Minibinder variants against a DUF59 domain-containing protein

Target, a DUF59 domain-containing protein (or one domain of it) from a Thermoplasmata archaeon: MSEDVSSPPAAPASAAPPVPADSPGVTGQGGAYAEREANLLAELKKIYDPEIPMNIVDLGLIYGFDWTGDDVVLRMTLTAPGCPVAGILADEIKAALEKVPGVHSAKVDMIWEPPWTPERMSDFAKRQFGYA

Starting minibinder, 73 residues: SNSSSIDKKRIRRLLKTLRSMLKSVEKSGDPDKVEKAKKEYKSLKKESKDPDSPEILRALFRFFIRLWELANQ

Predicted structure:
């Protein structure tokens, strides 16, 4: 019933996993997880890709959140396969998410299907990199 | 952390990624497009030696997107 918390995801057009609607902006109706997810995204926006000078949210790397009570699993990807620092990035992300009030534990699930595409970038990131 | 130091590390990593992608595209890509990509890589690598080029990371990432399209198209 709290699906309004997750307002239309930024990229539903191509089988990409739903990204919480608050990825480009929060469309909240006071769902059970809406405030925590907004806080998680705010923390994730502070985390930059180790190669590309853009935060991992605007770069379109976040696919979604799966909750079991207060335990969250973040589904995300990377722009290129074989990133040598993927594990270090995942550890940084886990630590950041666990600082958010209402999060008991966090786990990063690095997924490769569907693969990242430039279309997943936010409008802000697309403008920064000249992608239309 | 410090923007200049972080930018140099990002430039180095991104150049490595671009070179790897270029080698992959060489194996299976259109020769004309591969030649153009090699020339662009060489030009960008030369420009990336200027530490006061704030737009170089954007240019490298735009090139990354083009190589990504070649490798996945």
């Amino acid at each position: 019933m709290s699906e309004d918390v997750s307002s239309p995801p930024a990229a539903p057009a191509s089988a990409a996993p739903p990204v919480p609607a608050d990825s480009p902006g929060v469309t909240g109706q006071g769902g059970a997880y809406a405030e925590r997810e907004a806080n998680l995204l705010a923390e994730l926006k502070k985390i930059y890709d180790p190669e590309i000078p853009m935060n991992i949210v605007d770069l379109g790397l976040i696919y979604g959140f799966d909750w079991t009570g207060d335990d969250v699993v973040l589904r995300m990807t990377l722009t290129a396969p074989g990133c040598p620092v993927a594990g270090i990035l995942a550890d940084e992300i886990k630590a950041a998410l666990e600082k958010v009030p209402g999060v008991h534990s966090a786990k990063v699930d690095m997924i490769w299907e569907p693969p990242w595409t430039p279309e997943r970038m936010s409008d802000f990131a697309k403008r920064q990199f000249g992608y239309a | 952390s410090n923007s200049s130091s972080i930018d140099k590390k990002r430039i180095r990593r991104l150049l490595k990624t671009l070179r790897s992608m270029l080698k992959s595209v060489e194996k299976s890509g259109d020769p004309d497009k591969v030649e153009k990509a090699k020339k662009e890589y060489k030009s960008l690598k030369k420009e990336s030696k200027d530490p006061d080029s704030p737009e170089i990371l954007r240019a490298l990432f735009r090139f990354f997107i083009r190589l990504w399209e070649l490798a996945n198209q």

The site has two main parts. Binder helix 1 meets a target loop, with R10 and R13 against target P50 and E51, and T17 hydrogen-bonded to E51. Binder helix 3 lays F61, F64, I65 and W68 across a largely nonpolar target surface that includes I52, T79, W116, P118, M121, F129 and Y131.

All structures and effects on binding here are computed, not measured. Each variant is made from the current lead, initially the starting binder, and compared with it.

1. Changing R to Q at position 13, F to Y at position 64 and W to D at position 68 is expected to hurt badly. In the lead, binder R13 hydrogen-bonds to the target P50 backbone, F64 rests on target T79 and W116, and W68 covers target T117 and P118. The variant cannot be placed reliably. Trading a broad ring for a small acid is a plausible cost, but the three effects are not separated.

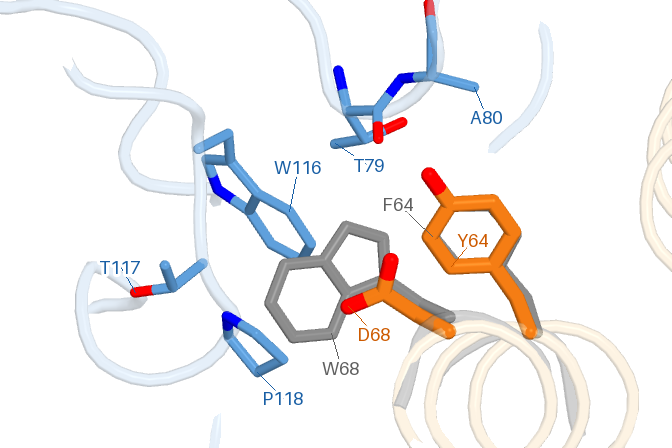
F to Y at position 64 and W to D at position 68, laid onto the earlier pose, with old side chains gray, new ones orange and target T79, W116, T117 and P118 blue. Each close-up shows one of several predicted models, with close polar atoms joined by dashes; a bond that most other predictions lack is treated as absent in the text.

2. With R to Y at position 13 and E to R at position 69, the variant scores below the current lead. Binder E69 only grazes target Y131, whereas R13 has its hydrogen bond and lies against the acidic target E51. Losing that arginine may matter more, though there is no dependable pose to check.

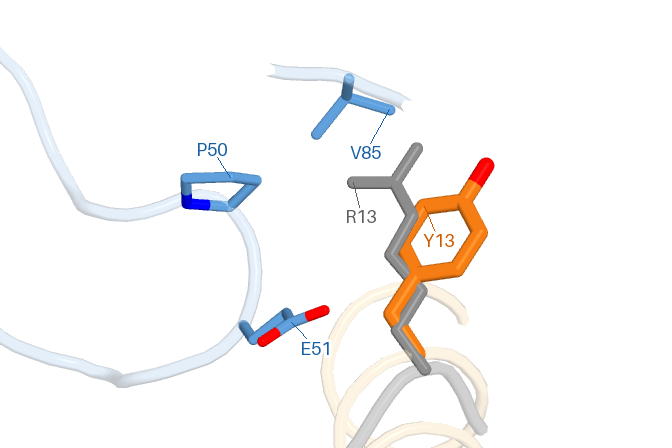
R to Y at position 13, with target P50, E51 and V85.

3. T to V at position 17 is predicted to destabilize the complex. Valine is about the size of threonine but lacks the hydroxyl that bonds to target E51. The new geometry is uncertain, but the result suggests that this polar contact is useful.

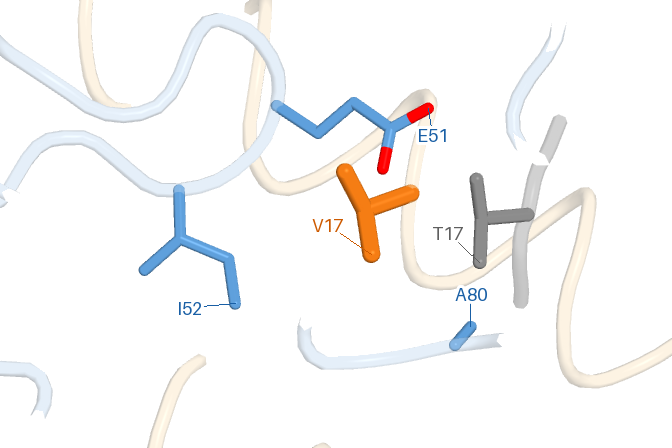
T to V at position 17, beside target E51, I52 and A80.

4. The modelled interaction gets weaker with R to S at position 13. No trustworthy pose emerges, but serine is uncharged and probably too short to reach the target P50 backbone or lie along E51. This single substitution supports a role for the arginine also replaced in variants 1 and 2.

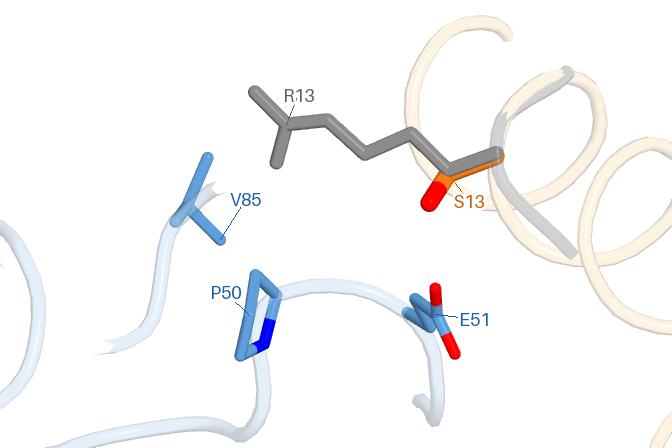
R to S at position 13, laid onto the earlier pose near target P50 and E51.

5. I to A at position 65 scores far below the current lead. Binder I65 sits against target P118 and Y131. The variant's placement is unresolved, but a lone methyl group would presumably leave much of that nonpolar surface uncovered.

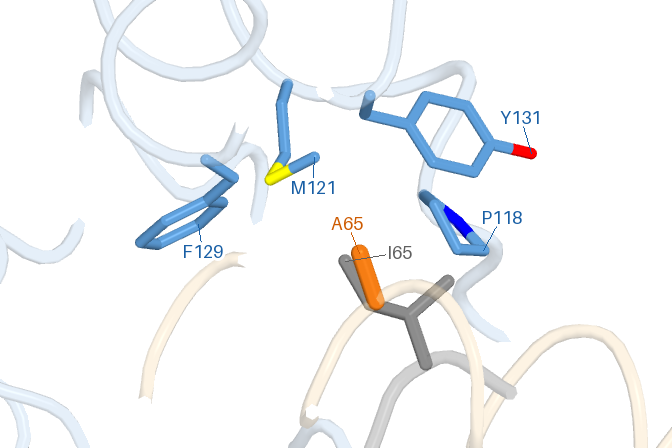
I to A at position 65, with target P118, M121, F129 and Y131.

6. Together, R to D at position 62 and F to Y at position 64 are predicted to destabilize the complex greatly. The first removes a long side chain from target F129, and the second adds a hydroxyl near target T79 and W116, where burial could be costly. Both variants with Y64 fare very poorly and lack a reliable pose, yet neither tests it alone.

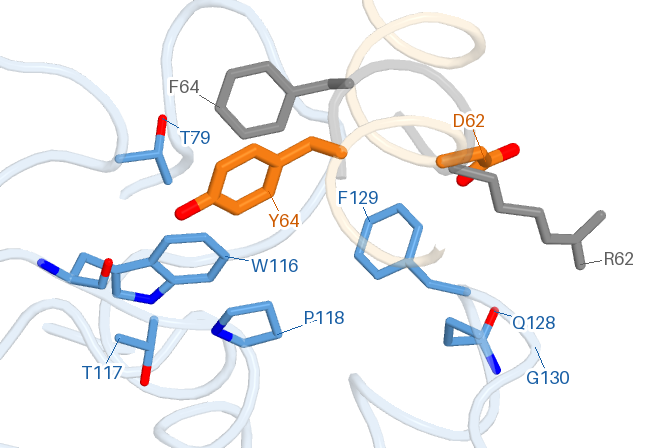
R to D at position 62 and F to Y at position 64, with target T79, W116 and F129.

7. I to N at position 65 is expected to hurt severely. Asparagine is closer to isoleucine in size than alanine is, but offers a polar amide to the rings of target P118 and Y131. No clear pose is found; read with variant 5, the result suggests a need for both bulk and hydrophobicity.

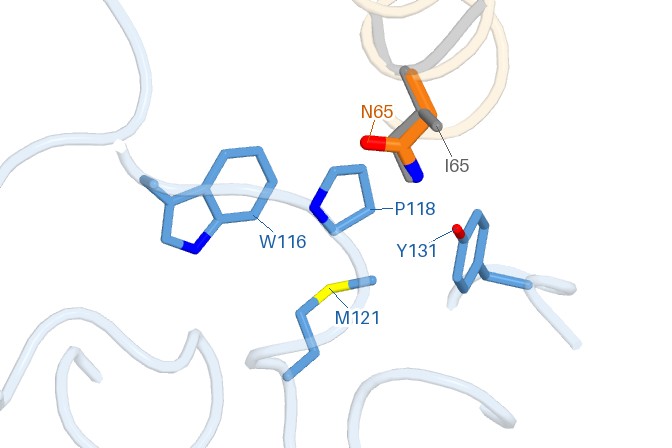
I to N at position 65, laid onto the earlier pose among target W116, P118, M121 and Y131.

8. Combining F to L at position 61, I to M at position 65 and E to D at position 69 makes the modelled interaction much weaker. In the lead, binder F61 touches target I52, L59, W116, M121 and F129, with binder I65 one helical turn away. Reshaping both may spoil the fit despite conservative chemistry, although the new contacts cannot be assigned.

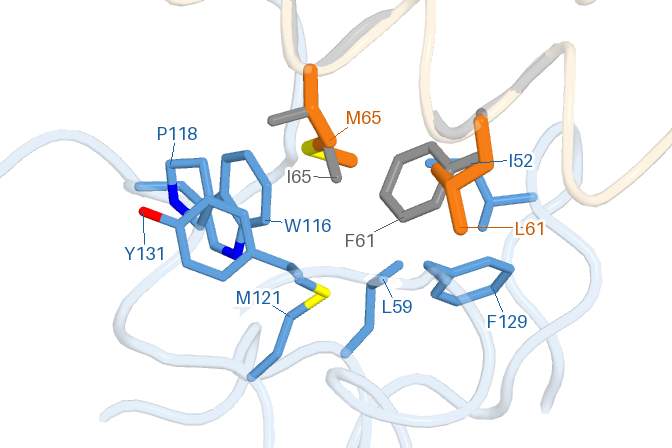
F to L at position 61 and I to M at position 65, laid onto the earlier pose near target I52, W116, P118 and F129.

9. A variant with L to M at position 14, T to S at position 17 and F to I at position 61 scores below the current lead. Binder L14 only brushes target E51, and serine retains a hydroxyl at position 17. Loss of the F61 ring is therefore a reasonable suspect, but the uncertain pose leaves the cause open.

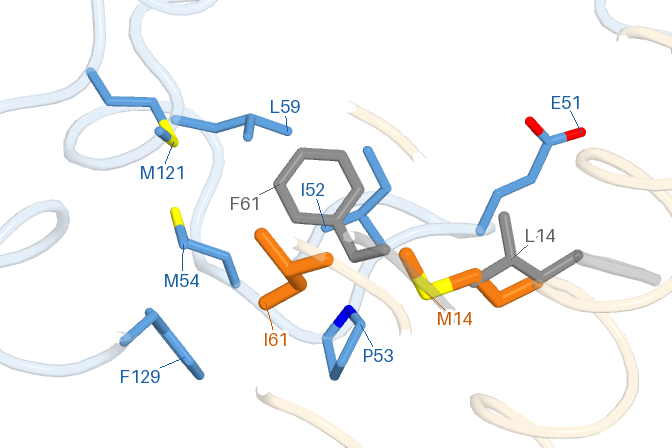
L to M at position 14 and F to I at position 61, with target E51, I52, M121 and F129.

10. D to H at position 50, F to M at position 61 and R to K at position 62 leave the modelled interaction essentially unchanged. Binder M61 reaches target I52, P53 and F129, K62 keeps the contact with F129, and binder position 50 has no lasting contact either way. Binder R58 leaves target F129 and bonds to the R127 backbone. The F61 ring appears replaceable in this setting, but these substitutions are not kept.

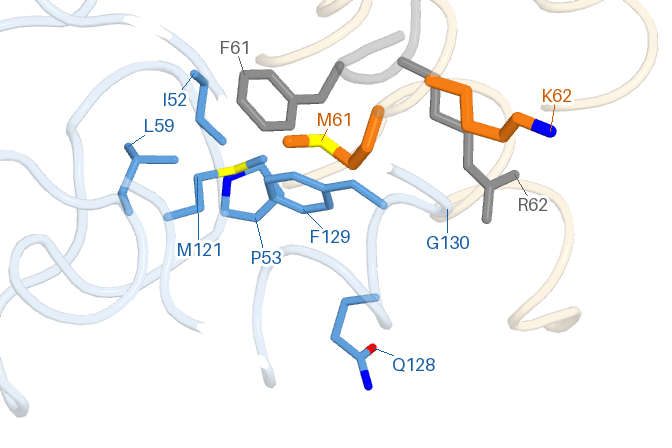
F to M at position 61 and R to K at position 62, with target I52, P53 and F129.

11. S to R at position 20 is predicted to stabilize the complex greatly. Serine makes no steady contact, whereas the long, positive arginine forms a salt bridge with target E51, a likely source of the gain. The binder also shifts: its R10 and T17 bond to the backbones of target P53 and E51, respectively, and its F61 leaves target I52. This variant becomes the current lead.

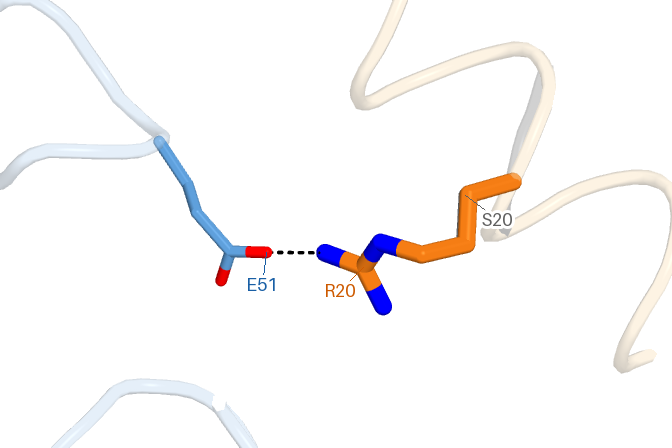
S to R at position 20 beside target E51, with the old binder laid onto the new pose.

12. Changing R to Y at position 58 and F to G at position 61 is expected to help. In the shifted lead, binder F61 lies on target P53, Q128 and F129, while R58 bonds to the target R127 backbone. Now Y58 covers those same three residues and G61 scarcely reaches F129. The tyrosine seems to take over the lost ring's job, so glycine need not be beneficial by itself. Both substitutions are carried forward.

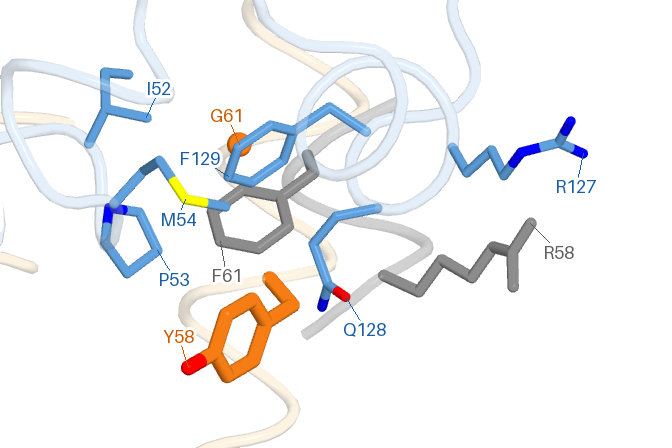
R to Y at position 58 and F to G at position 61, with target P53, R127, Q128 and F129.

13. I to L at position 65 scores far below the current lead. Leucine keeps the contacts with target P118, M121 and Y131 and adds F129, while binder L14 loses touch with target I52. These modest differences do not readily explain so large a drop.

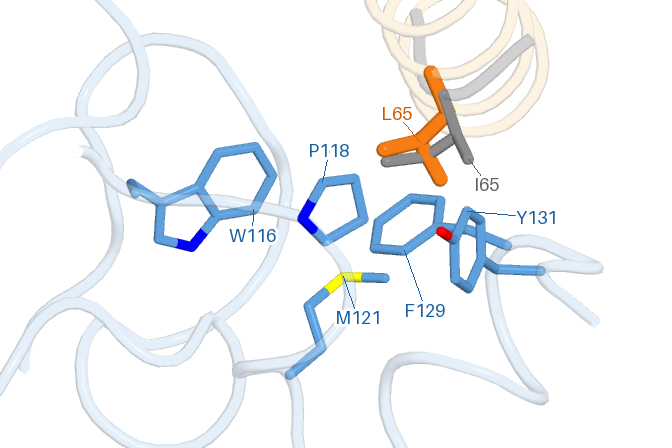
I to L at position 65, with target P118, M121, F129 and Y131.

14. With L to F at position 14, K to E at position 36 and I to L at position 65, the modelled interaction gets stronger. Binder position 14 moves from target E51 and I52 to I52 and P53, and L65 makes the same contacts as in variant 13. Binder R20 regains a steady salt bridge to target E51, T17 trades its hydrogen bond to E51 for packing, and L57 gains target F129. Since L65 alone is unfavorable, the other two substitutions apparently compensate. F14 is the likelier contributor, because aromatic rings pack well on proline and binder E36 has no lasting target contact, but it is not tested separately. All three enter the current lead.

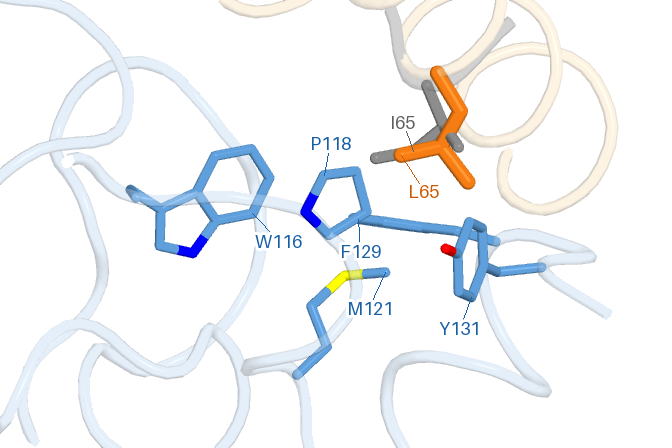
I to L at position 65, amid target W116, P118, M121, F129 and Y131.

15. R to H at position 62 with L to P at position 65 is expected to hurt greatly. Binder H62 preserves the backbone-to-backbone hydrogen bond with target F129 and bonds to the G130 backbone. Binder P65 still touches target P118 and Y131 but loses M121 and F129. Reduced packing and proline's tendency to disrupt helices could explain the result, though histidine may share the blame.

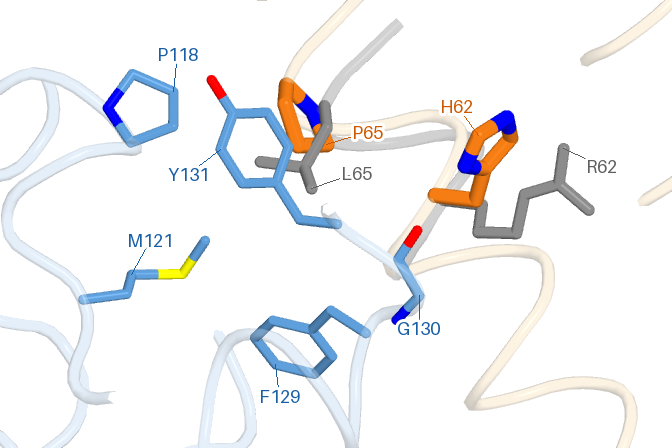
R to H at position 62 and L to P at position 65, with target P118, M121, F129 and G130.

16. R to L at position 10 weakens the modelled interaction. Arginine lies against target Y48 and P53, while leucine reaches only P53. Binder L57 also loses target F129, although T17 gains a bond to the target E51 backbone. The longer side chain seems better able to span this loop.

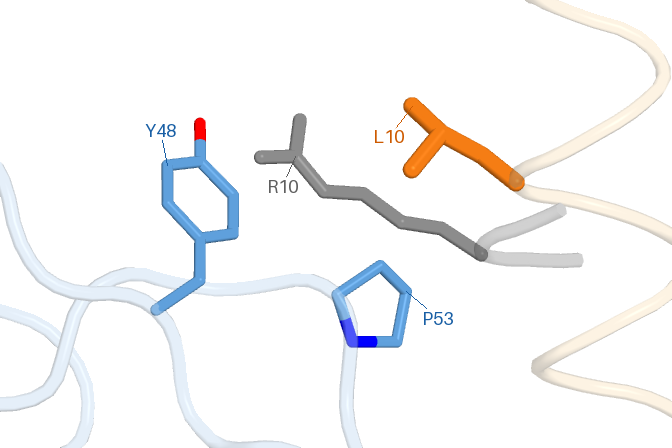
R to L at position 10, with target Y48 and P53.

17. L to E at position 65 is predicted to destabilize the complex severely. Leucine nestles among target P118, M121, F129 and Y131, where a carboxylate would probably shed water without finding a countercharge. As with alanine and asparagine here, no reliable bound arrangement emerges.

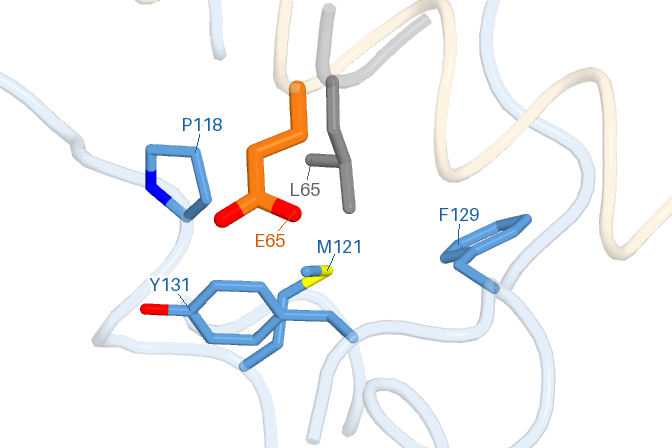
L to E at position 65, with target P118, M121, F129 and Y131.

18. The combination of R to K at position 10, F to I at position 14 and L to T at position 57 scores far below the current lead. Binder position 10 exchanges target Y48 and P53 for P50, position 14 exchanges target I52 and P53 for E51, and position 57 keeps target P53 but loses F129. The salt bridge from binder R20 and the backbone bond from binder R62 also disappear. The damage seems to spread across both helices and cannot be assigned to one substitution.

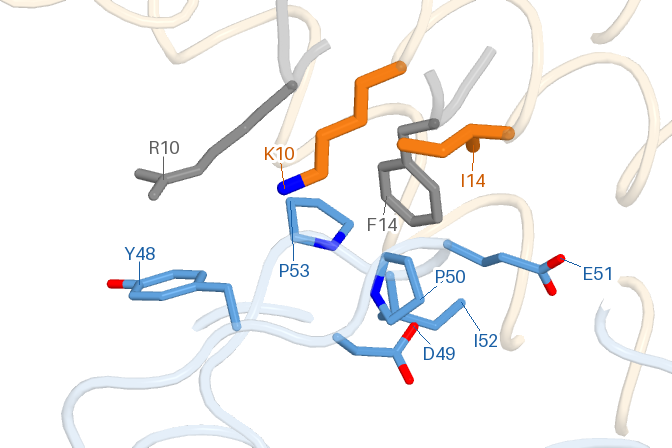
R to K at position 10 and F to I at position 14, along target Y48 to P53.

The best design is variant 14, which scores far above the starting binder. It carries F14, R20, E36, Y58, G61 and L65, accumulated in variants 11, 12 and 14.

Final sequence: SNSSSIDKKRIRRFLKTLRRMLKSVEKSGDPDKVEEAKKEYKSLKKESKDPDSPEILYALGRFFLRLWELANQ

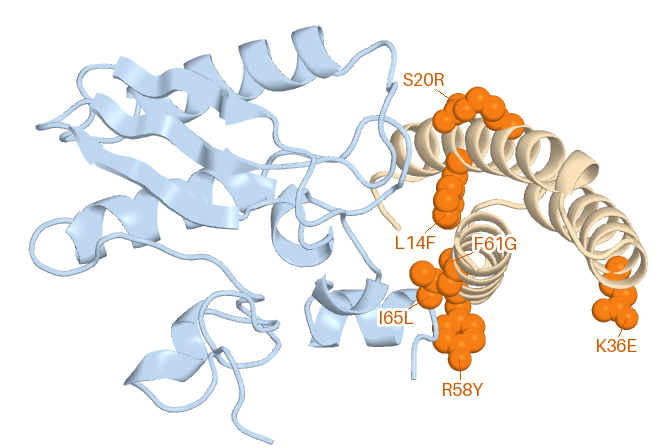
The final complex, with the target pale blue, the binder pale orange and side chains that differ from the start as orange spheres.

Against the target loop from Y48 to P53, the predictions favor long, positive side chains on binder helix 1. The clearest single gain is R20, which pairs with target E51. Arginine is also preferred to leucine at position 10 and, in the starting design, to serine at position 13, while threonine there outperforms valine at position 17. An aromatic residue at position 14, over target I52 and P53, is probably useful.

On binder helix 3, the predictions favor nonpolar coverage. A ring at position 58 can apparently replace one at position 61 against target F129, flanked by binder L57 and the backbone hydrogen bond from R62. Binder F64 and W68 cover the region around target W116, though neither is tested alone. Position 65 calls for a bulky aliphatic side chain: isoleucine is preferred in the direct comparison, and leucine succeeds only alongside F14 and E36. The predictions argue against small, polar or acidic residues at position 65, probably against proline there too, and against changes that pull the binder away from target E51 and F129.